Mutating an antibody Fv against a bacterial DUF4160 protein

The target is a small bacterial protein containing a DUF4160 domain. The site spans exposed strands, neighboring loops and the end of a helix.

Target sequence: MPTVAIINGIRVEFYFDEDPPPHFHARYAEFIAQIEIERLVIVKGSLPNPQLRMVQEWASSRREQLRAAWEACASGSNPGRIP

Starting Fv: VH: EVQLVQSGAEVKKPGASVKVSCKASGYIFTHGKIYWVRQAPGQGLEWIGEINANDGDTNFNEKFKSRATLTVDTSTSTAYLELSSLRSEDTAVYYCARRGSRSYWGQGTLVTVSS VL: DIQMTQSPSSLSASVGDRVTITCKASQNVYYFLAWFQQKPGKAPKGLIRSADTLLSGVPSRFSGSGSGTDFTLTISSLQPEDFATYYCQQYESTPWTFGQGTKVEIK

Backbone model:
Amino acid sequence: MPTVAIINGIRVEFYFDEDPPPHFHARYAEFIAQIEIERLVIVKGSLPNPQLRMVQEWASSRREQLRAAWEACASGSNPGRIP
Amino acid sequence: EVQLVQSGAEVKKPGASVKVSCKASGYIFTHGKIYWVRQAPGQGLEWIGEINANDGDTNFNEKFKSRATLTVDTSTSTAYLELSSLRSEDTAVYYCARRGSRSYWGQGTLVTVSS
Amino acid sequence: DIQMTQSPSSLSASVGDRVTITCKASQNVYYFLAWFQQKPGKAPKGLIRSADTLLSGVPSRFSGSGSGTDFTLTISSLQPEDFATYYCQQYESTPWTFGQGTKVEIK
Repeated sequence: MPTVAIINGIRVEFYFDEDPPPHFHARYAEFIAQIEIERLVIVKGSLPNPQLRMVQEWASSRREQLRAAWEACASGSNPGRIP
Repeated sequence: EVQLVQSGAEVKKPGASVKVSCKASGYIFTHGKIYWVRQAPGQGLEWIGEINANDGDTNFNEKFKSRATLTVDTSTSTAYLELSSLRSEDTAVYYCARRGSRSYWGQGTLVTVSS
Repeated sequence: DIQMTQSPSSLSASVGDRVTITCKASQNVYYFLAWFQQKPGKAPKGLIRSADTLLSGVPSRFSGSGSGTDFTLTISSLQPEDFATYYCQQYESTPWTFGQGTKVEIK
């Protein structure tokens, strides 16, 4: 799974061949959550509230880059990093 | 409709090589990964490795890494598994597969290695 | 390597029974767990991915649950066509590994 960012120990990952709506995975310690890009809500799994808020804040200004990462993985391309 | 169609059964002698093909149709070939699994008679499933059809990037089970080669030909939408230095324990059905919203598996290719 | 252990190794049940198969991972695989069905002489068929997500075209009597190390496949009302061997598979880390299989026989 390509990692596009690490935010205070939270790994933001994309997976190939996943179904819409566009989403990413956030991994922190024993926790993982699937977060929808447009709404920034958890659709599967969980994160502790502080980590969820960090990811949501980070992602809120990066929706375009997150959409591009989703589209890259949908076409089999490496999405690269999101600063 | 996504389909994966594999080459026919092979009979090989120990020390030879085998190359199994997996022709894909019904989707954009470069948009997915193809992975390979084998099943020896009466045994469970064993993952061999995978290849990204977009750039040819591979990951292998270390057990096979020295003997297995995975390639793709994007002009024919075909993936290949080549296994060299065959032994009798390599006798198995070899499957190609793709992940997705549905299950996509080839029909399997029996490779028999006997002296 | 992550070892996947299924229970039971085989079972017999009647049409209409609720069947439960368990799978235990030797370490945390989060929700990266798939279930497959295989009938004799056929390729495996994917049933479930991400622990609980039913694949398209799979009957709703199949369901998955669990996370971390303990996972369950449930068939709510066993049908004659469900006679098969079932495998769990982790895809959290390479090499991806399968459970040893659970053979379901219909009485």

Numbering is sequential along each chain, not an antibody scheme. All structures and binding outcomes here are predictions, with no measurements behind them. Each mutant is compared with the parent, meaning the best design so far.

1. Light-chain D52K + T53R is predicted to diminish binding sharply. In the parent, D52 salt-bridges to target K44 and T53 hydrogen-bonds to it. The mutant has no reliable pose, but placing positive charges beside that lysine probably turns attraction into repulsion.

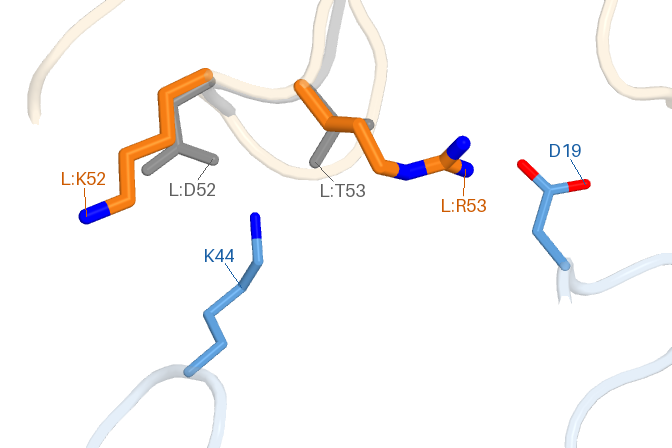
Light-chain D52K + T53R overlaid on the parent pose near target D19 and K44, with old side chains gray, new ones orange and target residues blue. The close-ups each come from a single predicted structure, whose polar contacts are dashed; the text counts only contacts that most of the models share.

2. With light-chain N28D + T53S, computed binding goes far down, and the Fv cannot be placed confidently. N28 grazes target E30, so aspartate could be repelled there. Serine keeps the hydroxyl that T53 offers target K44 but loses a methyl. Either mutation could be responsible.

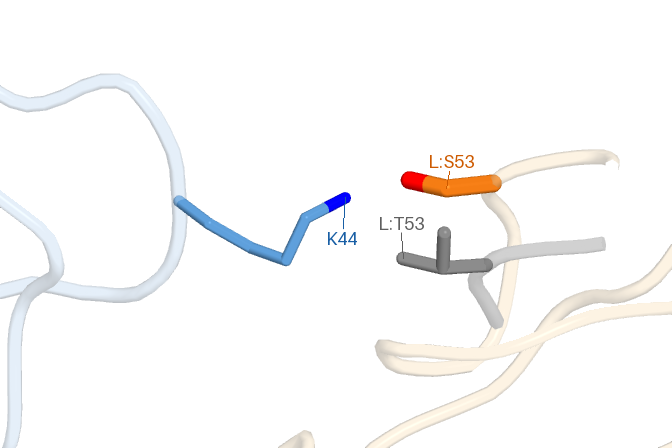
Light-chain T53S beside target K44.

3. Light-chain Y31F + R49E + T53S + Y91K is strongly disfavored by the calculation, leaving no dependable pose. Y31F removes the hydroxyl of a tyrosine that hydrogen-bonds to target H25, while framework R49E puts an acid where arginine paired with target D19. Both are plausible costs, inseparable from altering T53, a partner of target K44, and Y91, which has no steady contact.

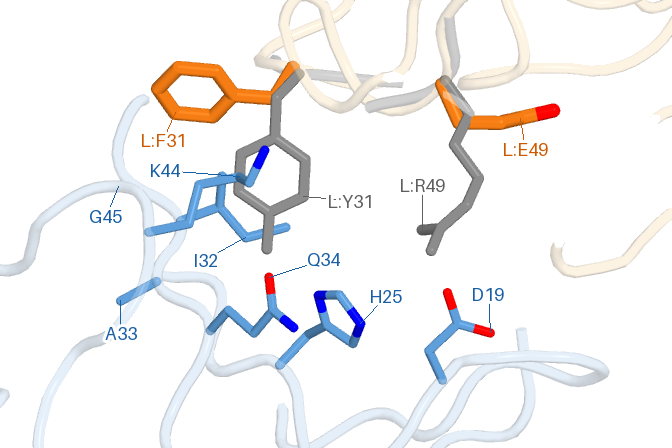
Light-chain Y31F + R49E overlaid on the parent pose, with target D19, H25, I32 and K44.

4. Predicted affinity falls steeply for heavy-chain N52T + R99F + S101H + light-chain E92W. The parent's N52 hydrogen-bonds to the target G76 backbone, E92 pairs with target R27, and R99 and S101 skim target D17 and D19. The new pose is uncertain, but tryptophan cannot replace the salt bridge, and aromatic rings may suit the acidic loop poorly.

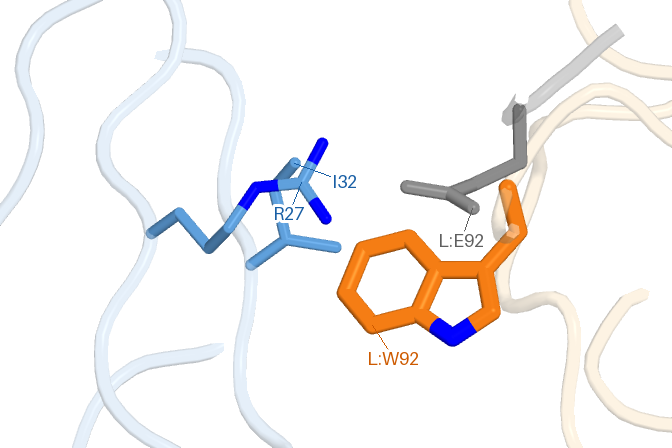
Light-chain E92W with target R27 and I32.

5. Heavy-chain H31W + light-chain Y91W sends computed binding far down. H31 rests against target S75, whereas Y91 has no lasting target contact. The extra bulk may not fit, although without a trustworthy pose that is a guess.

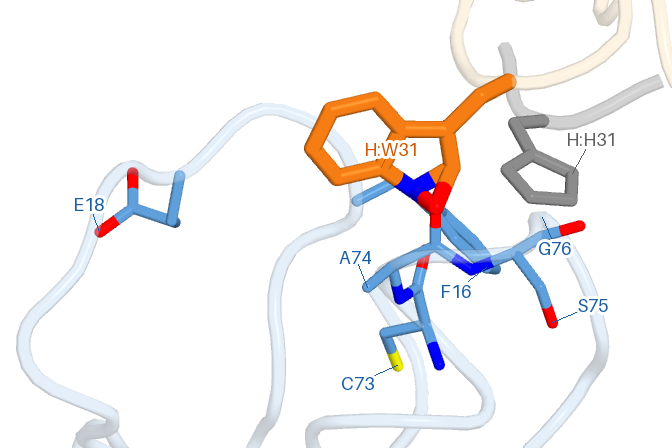
Heavy-chain H31W near target F16 and C73 through G76.

6. The calculation heavily disfavors heavy-chain N54H + light-chain E92V and finds no convincing pose. N54 lies against target G76, where a ring may be awkward. Valine removes the charge that E92 presents to target R27, making that salt bridge a suspect again.

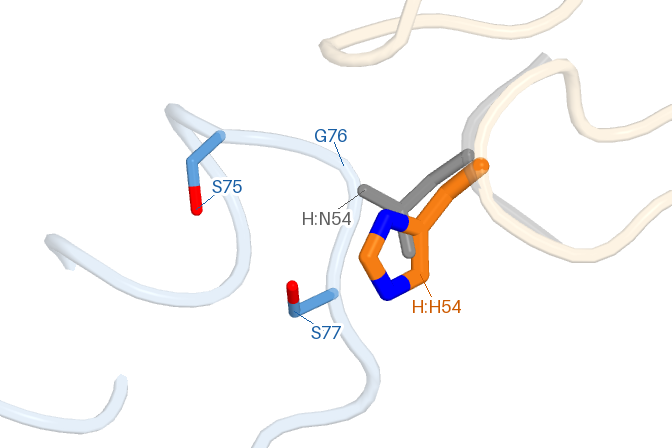
Heavy-chain N54H overlaid on the parent pose beside target S75, G76 and S77.

7. Light-chain S50M + Y91D is predicted to boost binding, and this mutant becomes the parent. M50 keeps serine's packing and backbone hydrogen bond with target K44 and also reaches target Y15. D91 only brushes Y15, while light-chain Y31 gains contact with target A33. Methionine's longer, flexible side chain plausibly fills space that serine leaves empty, though removing the tyrosine may also help.

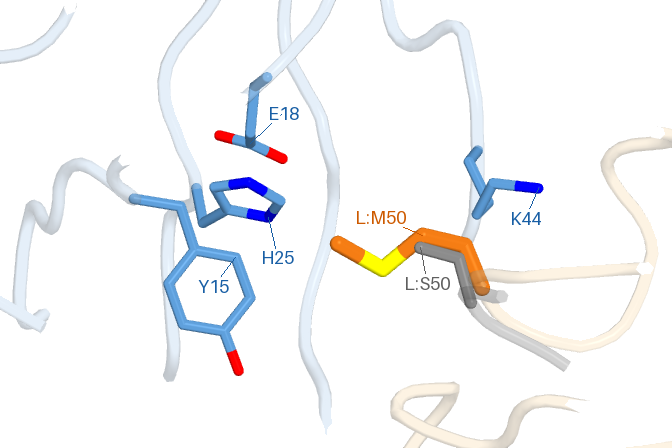
Light-chain S50M among target Y15, E18, H25 and K44.

8. For heavy-chain N52L + light-chain Y30E + Y31W + R49N, predicted affinity falls a long way and no clear pose emerges. The parent's Y30 covers target R27, E30, F31 and I32, while Y31 fits against H25, I32 through Q34, K44 and G45. An acid and a larger ring probably disrupt that fit. Leucine also lacks the side-chain amide of N52, which bonds to target G76; R49 only skirts the acidic loop in this parent.

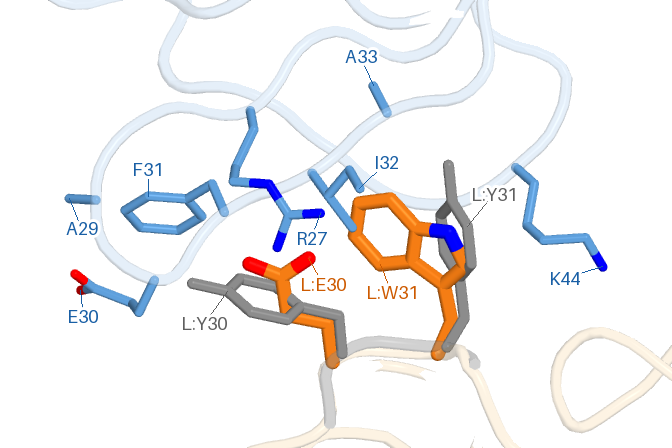
Light-chain Y30E + Y31W overlaid on the parent pose, with target R27, A29 through A33, and K44.

9. Heavy-chain H31K + D57E is predicted to diminish binding greatly. K31 still touches target S75 and adds A74, and neither acid at 57 makes steady contact. Across the interface, light-chain Y30 loses target F31 and light-chain M50 loses target Y15. That suggests a shifted fit, but the local contacts do not explain so large a drop.

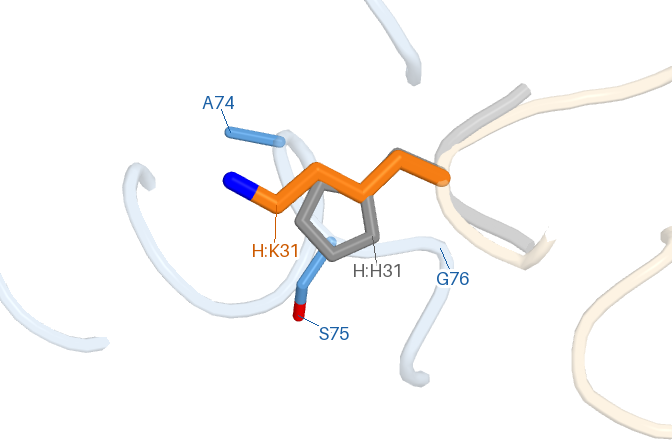
Heavy-chain H31K beside target A74, S75 and G76.

10. Computed binding goes down sharply with heavy-chain R99Y + G100L, and the pose is unresolved. Both original CDR-H3 residues lightly touch target D17. Losing a positive charge near that acid could hurt, as could restricting the loop by replacing glycine.

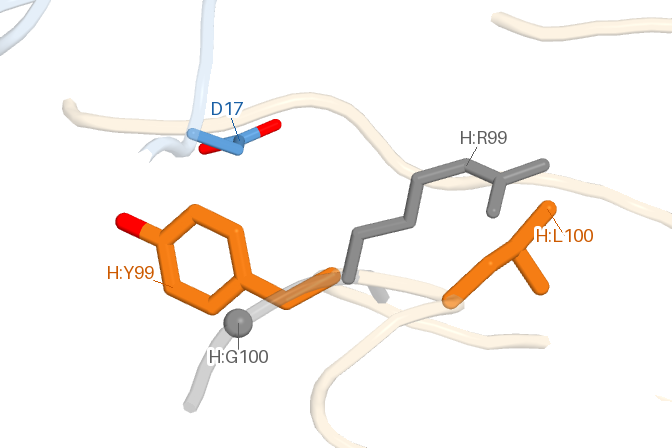
Heavy-chain R99Y + G100L overlaid on the parent pose near target D17.

11. Heavy-chain G100N + light-chain R49K is disfavored by the calculation. N100 now packs against target D17 and hydrogen-bonds to its backbone, and K49 salt-bridges to target D19, where the old residues only grazed this loop. However, light-chain F32 loses target Y15. That loss, or strain from replacing glycine, may outweigh the new polar contacts.

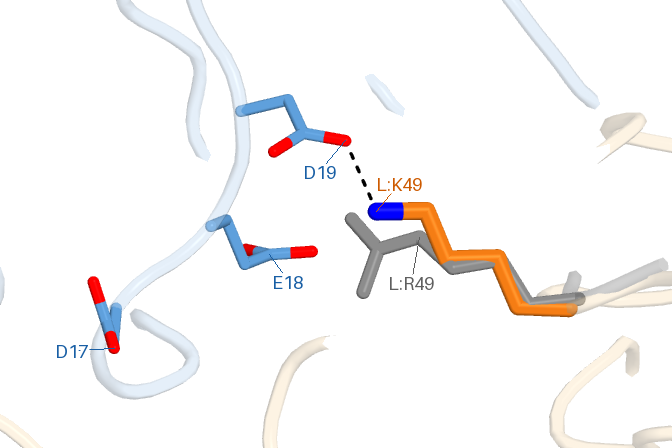
Light-chain R49K with target D17, E18 and D19.

12. Predicted affinity falls substantially with heavy-chain N52W + T58A + light-chain M50S + T94D. W52 packs on target F16 and G76 but gives up asparagine's hydrogen bond, and heavy-chain N54 loses G76 too. S50 holds target K44 but cannot reach Y15. Positions 58 and 94 make no steady contact before or after, so the changes at 52 and 50 are the likelier causes.

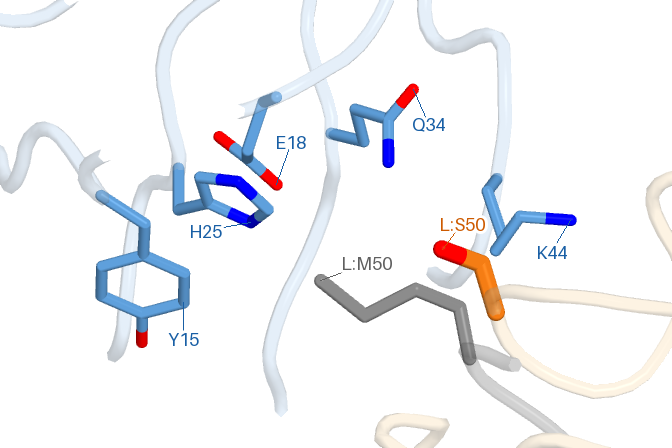
Light-chain M50S near target Y15, E18, H25 and K44.

13. Heavy-chain H31K + K33R + D57E + light-chain D91Q is favored by the calculation and is carried forward. R33 keeps lysine's contact with target F16 and adds packing and a hydrogen bond at the G76 backbone. Q91 makes a backbone hydrogen bond with target Y15, K31 stays on S75, and E57 brushes N78. Heavy-chain G32 and N52 gain hydrogen bonds to target S75 and S77, though heavy-chain R98 loses its salt bridge to D17. Since H31K + D57E alone fared badly in mutant 9, K33R, D91Q or both appear to make the difference.

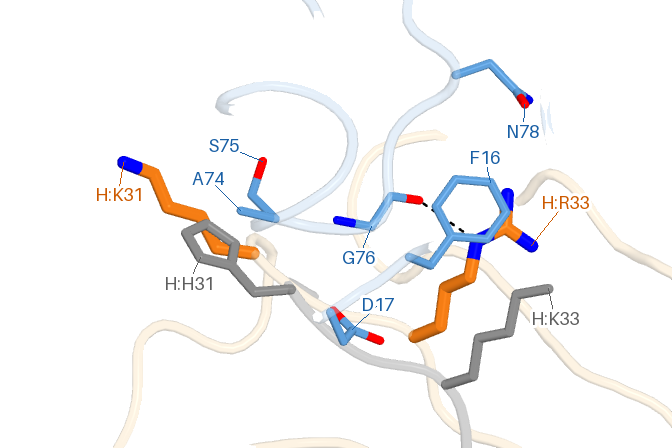
Heavy-chain H31K + K33R with target F16, S75, G76 and N78.

14. Light-chain Y30M + E92V is predicted to diminish binding severely. M30 still touches target R27 and I32 but loses E30, F31 and the hydrogen bond to the A29 backbone. V92 gives up the R27 salt bridge for glancing contacts, and light-chain T53 lets go of target K44. Hydrophobicity alone seems a poor substitute for tyrosine's broad ring and glutamate's charge.

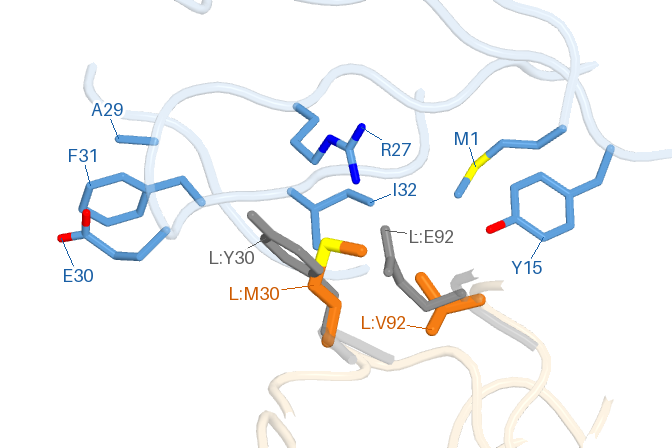
Light-chain Y30M + E92V with target R27 and A29 through I32.

15. With heavy-chain K31R + light-chain Y31F + M50S + Q91H, computed binding goes down. F31 retains much of tyrosine's packing but loses the hydrogen bonds to target H25 and the Q34 backbone. S50 loses target Y15 and H25. R31 simply stays on target S75, and H91 adds packing and a hydrogen bond to Y15, apparently too little to compensate.

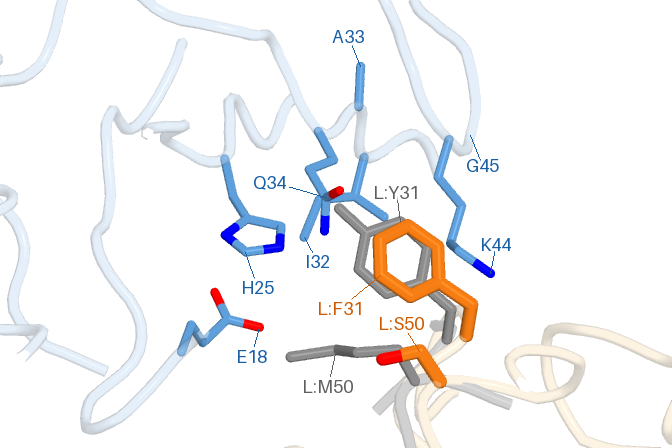
Light-chain Y31F + M50S near target H25, I32, Q34 and K44.

16. Predicted affinity rises with light-chain R49K + T53D, giving a new parent. K49 preserves the salt bridge to target D19, while D53 turns threonine's hydrogen bond to target K44 into a salt bridge, alongside light-chain D52. Added negative charge at that lysine is the likely benefit, though neither mutation is tried alone.

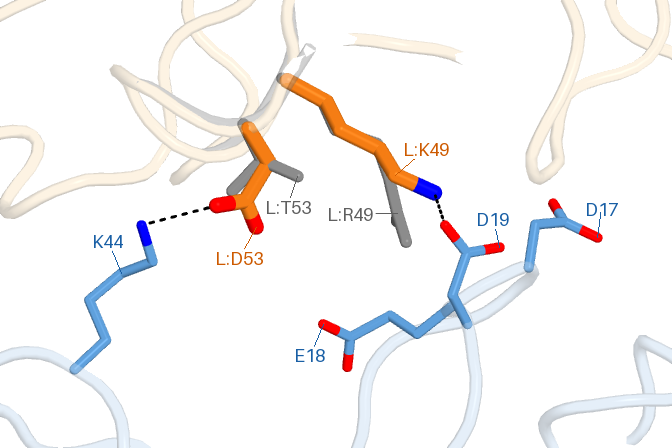
Light-chain R49K + T53D with target D17 through D19 and K44.

17. The calculation disfavors light-chain Y31L + E92L. L31 touches target I32 and K44 but loses H25, A33 and Q34, including tyrosine's hydrogen bonds. L92 barely reaches target R27 and cannot pair with its charge, and light-chain M50 stops packing on K44. Leucine appears to lack the reach and polar groups these positions use.

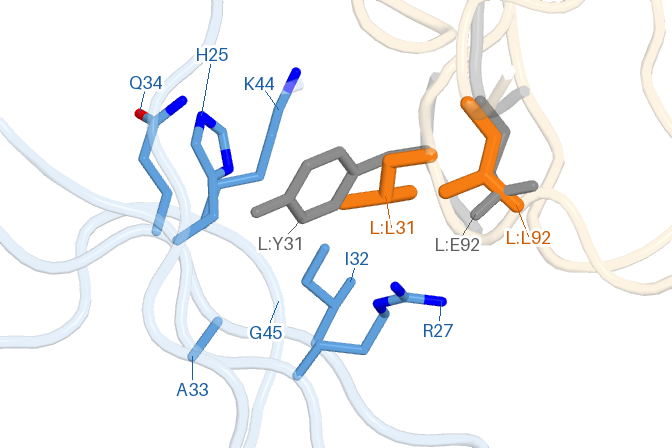
Light-chain Y31L + E92L with target H25, R27, I32 through Q34, and K44.

The best design is mutant 16, carrying heavy-chain H31K + K33R + D57E and light-chain R49K + S50M + T53D + Y91Q. Its modelled interface is confident, and its predicted binding is far stronger than the starting Fv's.

Final Fv: VH: EVQLVQSGAEVKKPGASVKVSCKASGYIFTKGRIYWVRQAPGQGLEWIGEINANDGETNFNEKFKSRATLTVDTSTSTAYLELSSLRSEDTAVYYCARRGSRSYWGQGTLVTVSS VL: DIQMTQSPSSLSASVGDRVTITCKASQNVYYFLAWFQQKPGKAPKGLIKMADDLLSGVPSRFSGSGSGTDFTLTISSLQPEDFATYYCQQQESTPWTFGQGTKVEIK

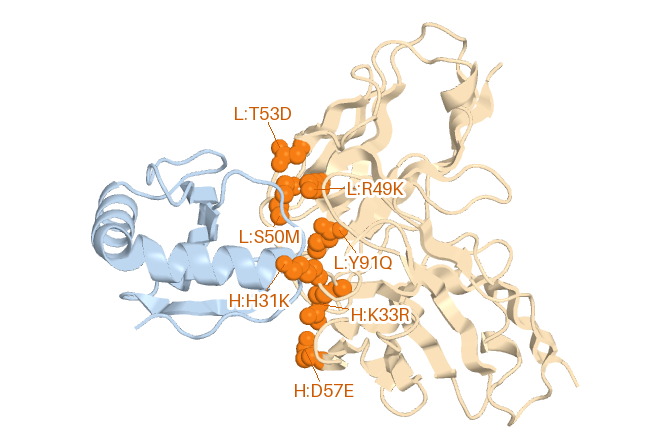
The final complex, with the target pale blue, the Fv pale orange and side chains that differ from the start as orange spheres.

So what does this target want? Every mutant combines mutations, so individual preferences are inferred. On the strands, the predictions favor light-chain Y30 and Y31, which pair broad packing around target I32 with hydrogen bonds, supported by light-chain F32 and M50 near target H25. They also favor matched charges: acids at light-chain 52 and 53 for target K44, glutamate at light-chain 92 for R27, and a basic residue at light-chain 49 for D19. At target S75 through S77, they favor hydrogen bonding from heavy-chain G32, R33 and N52.

The predictions argue against positive charge facing target K44, replacing either light-chain tyrosine at 30 or 31, shrinking light-chain M50 back to serine, and putting hydrophobic residues at light-chain 92. Mutants replacing heavy-chain N52 or G100 also fare worse, even when the new side chain gains contacts.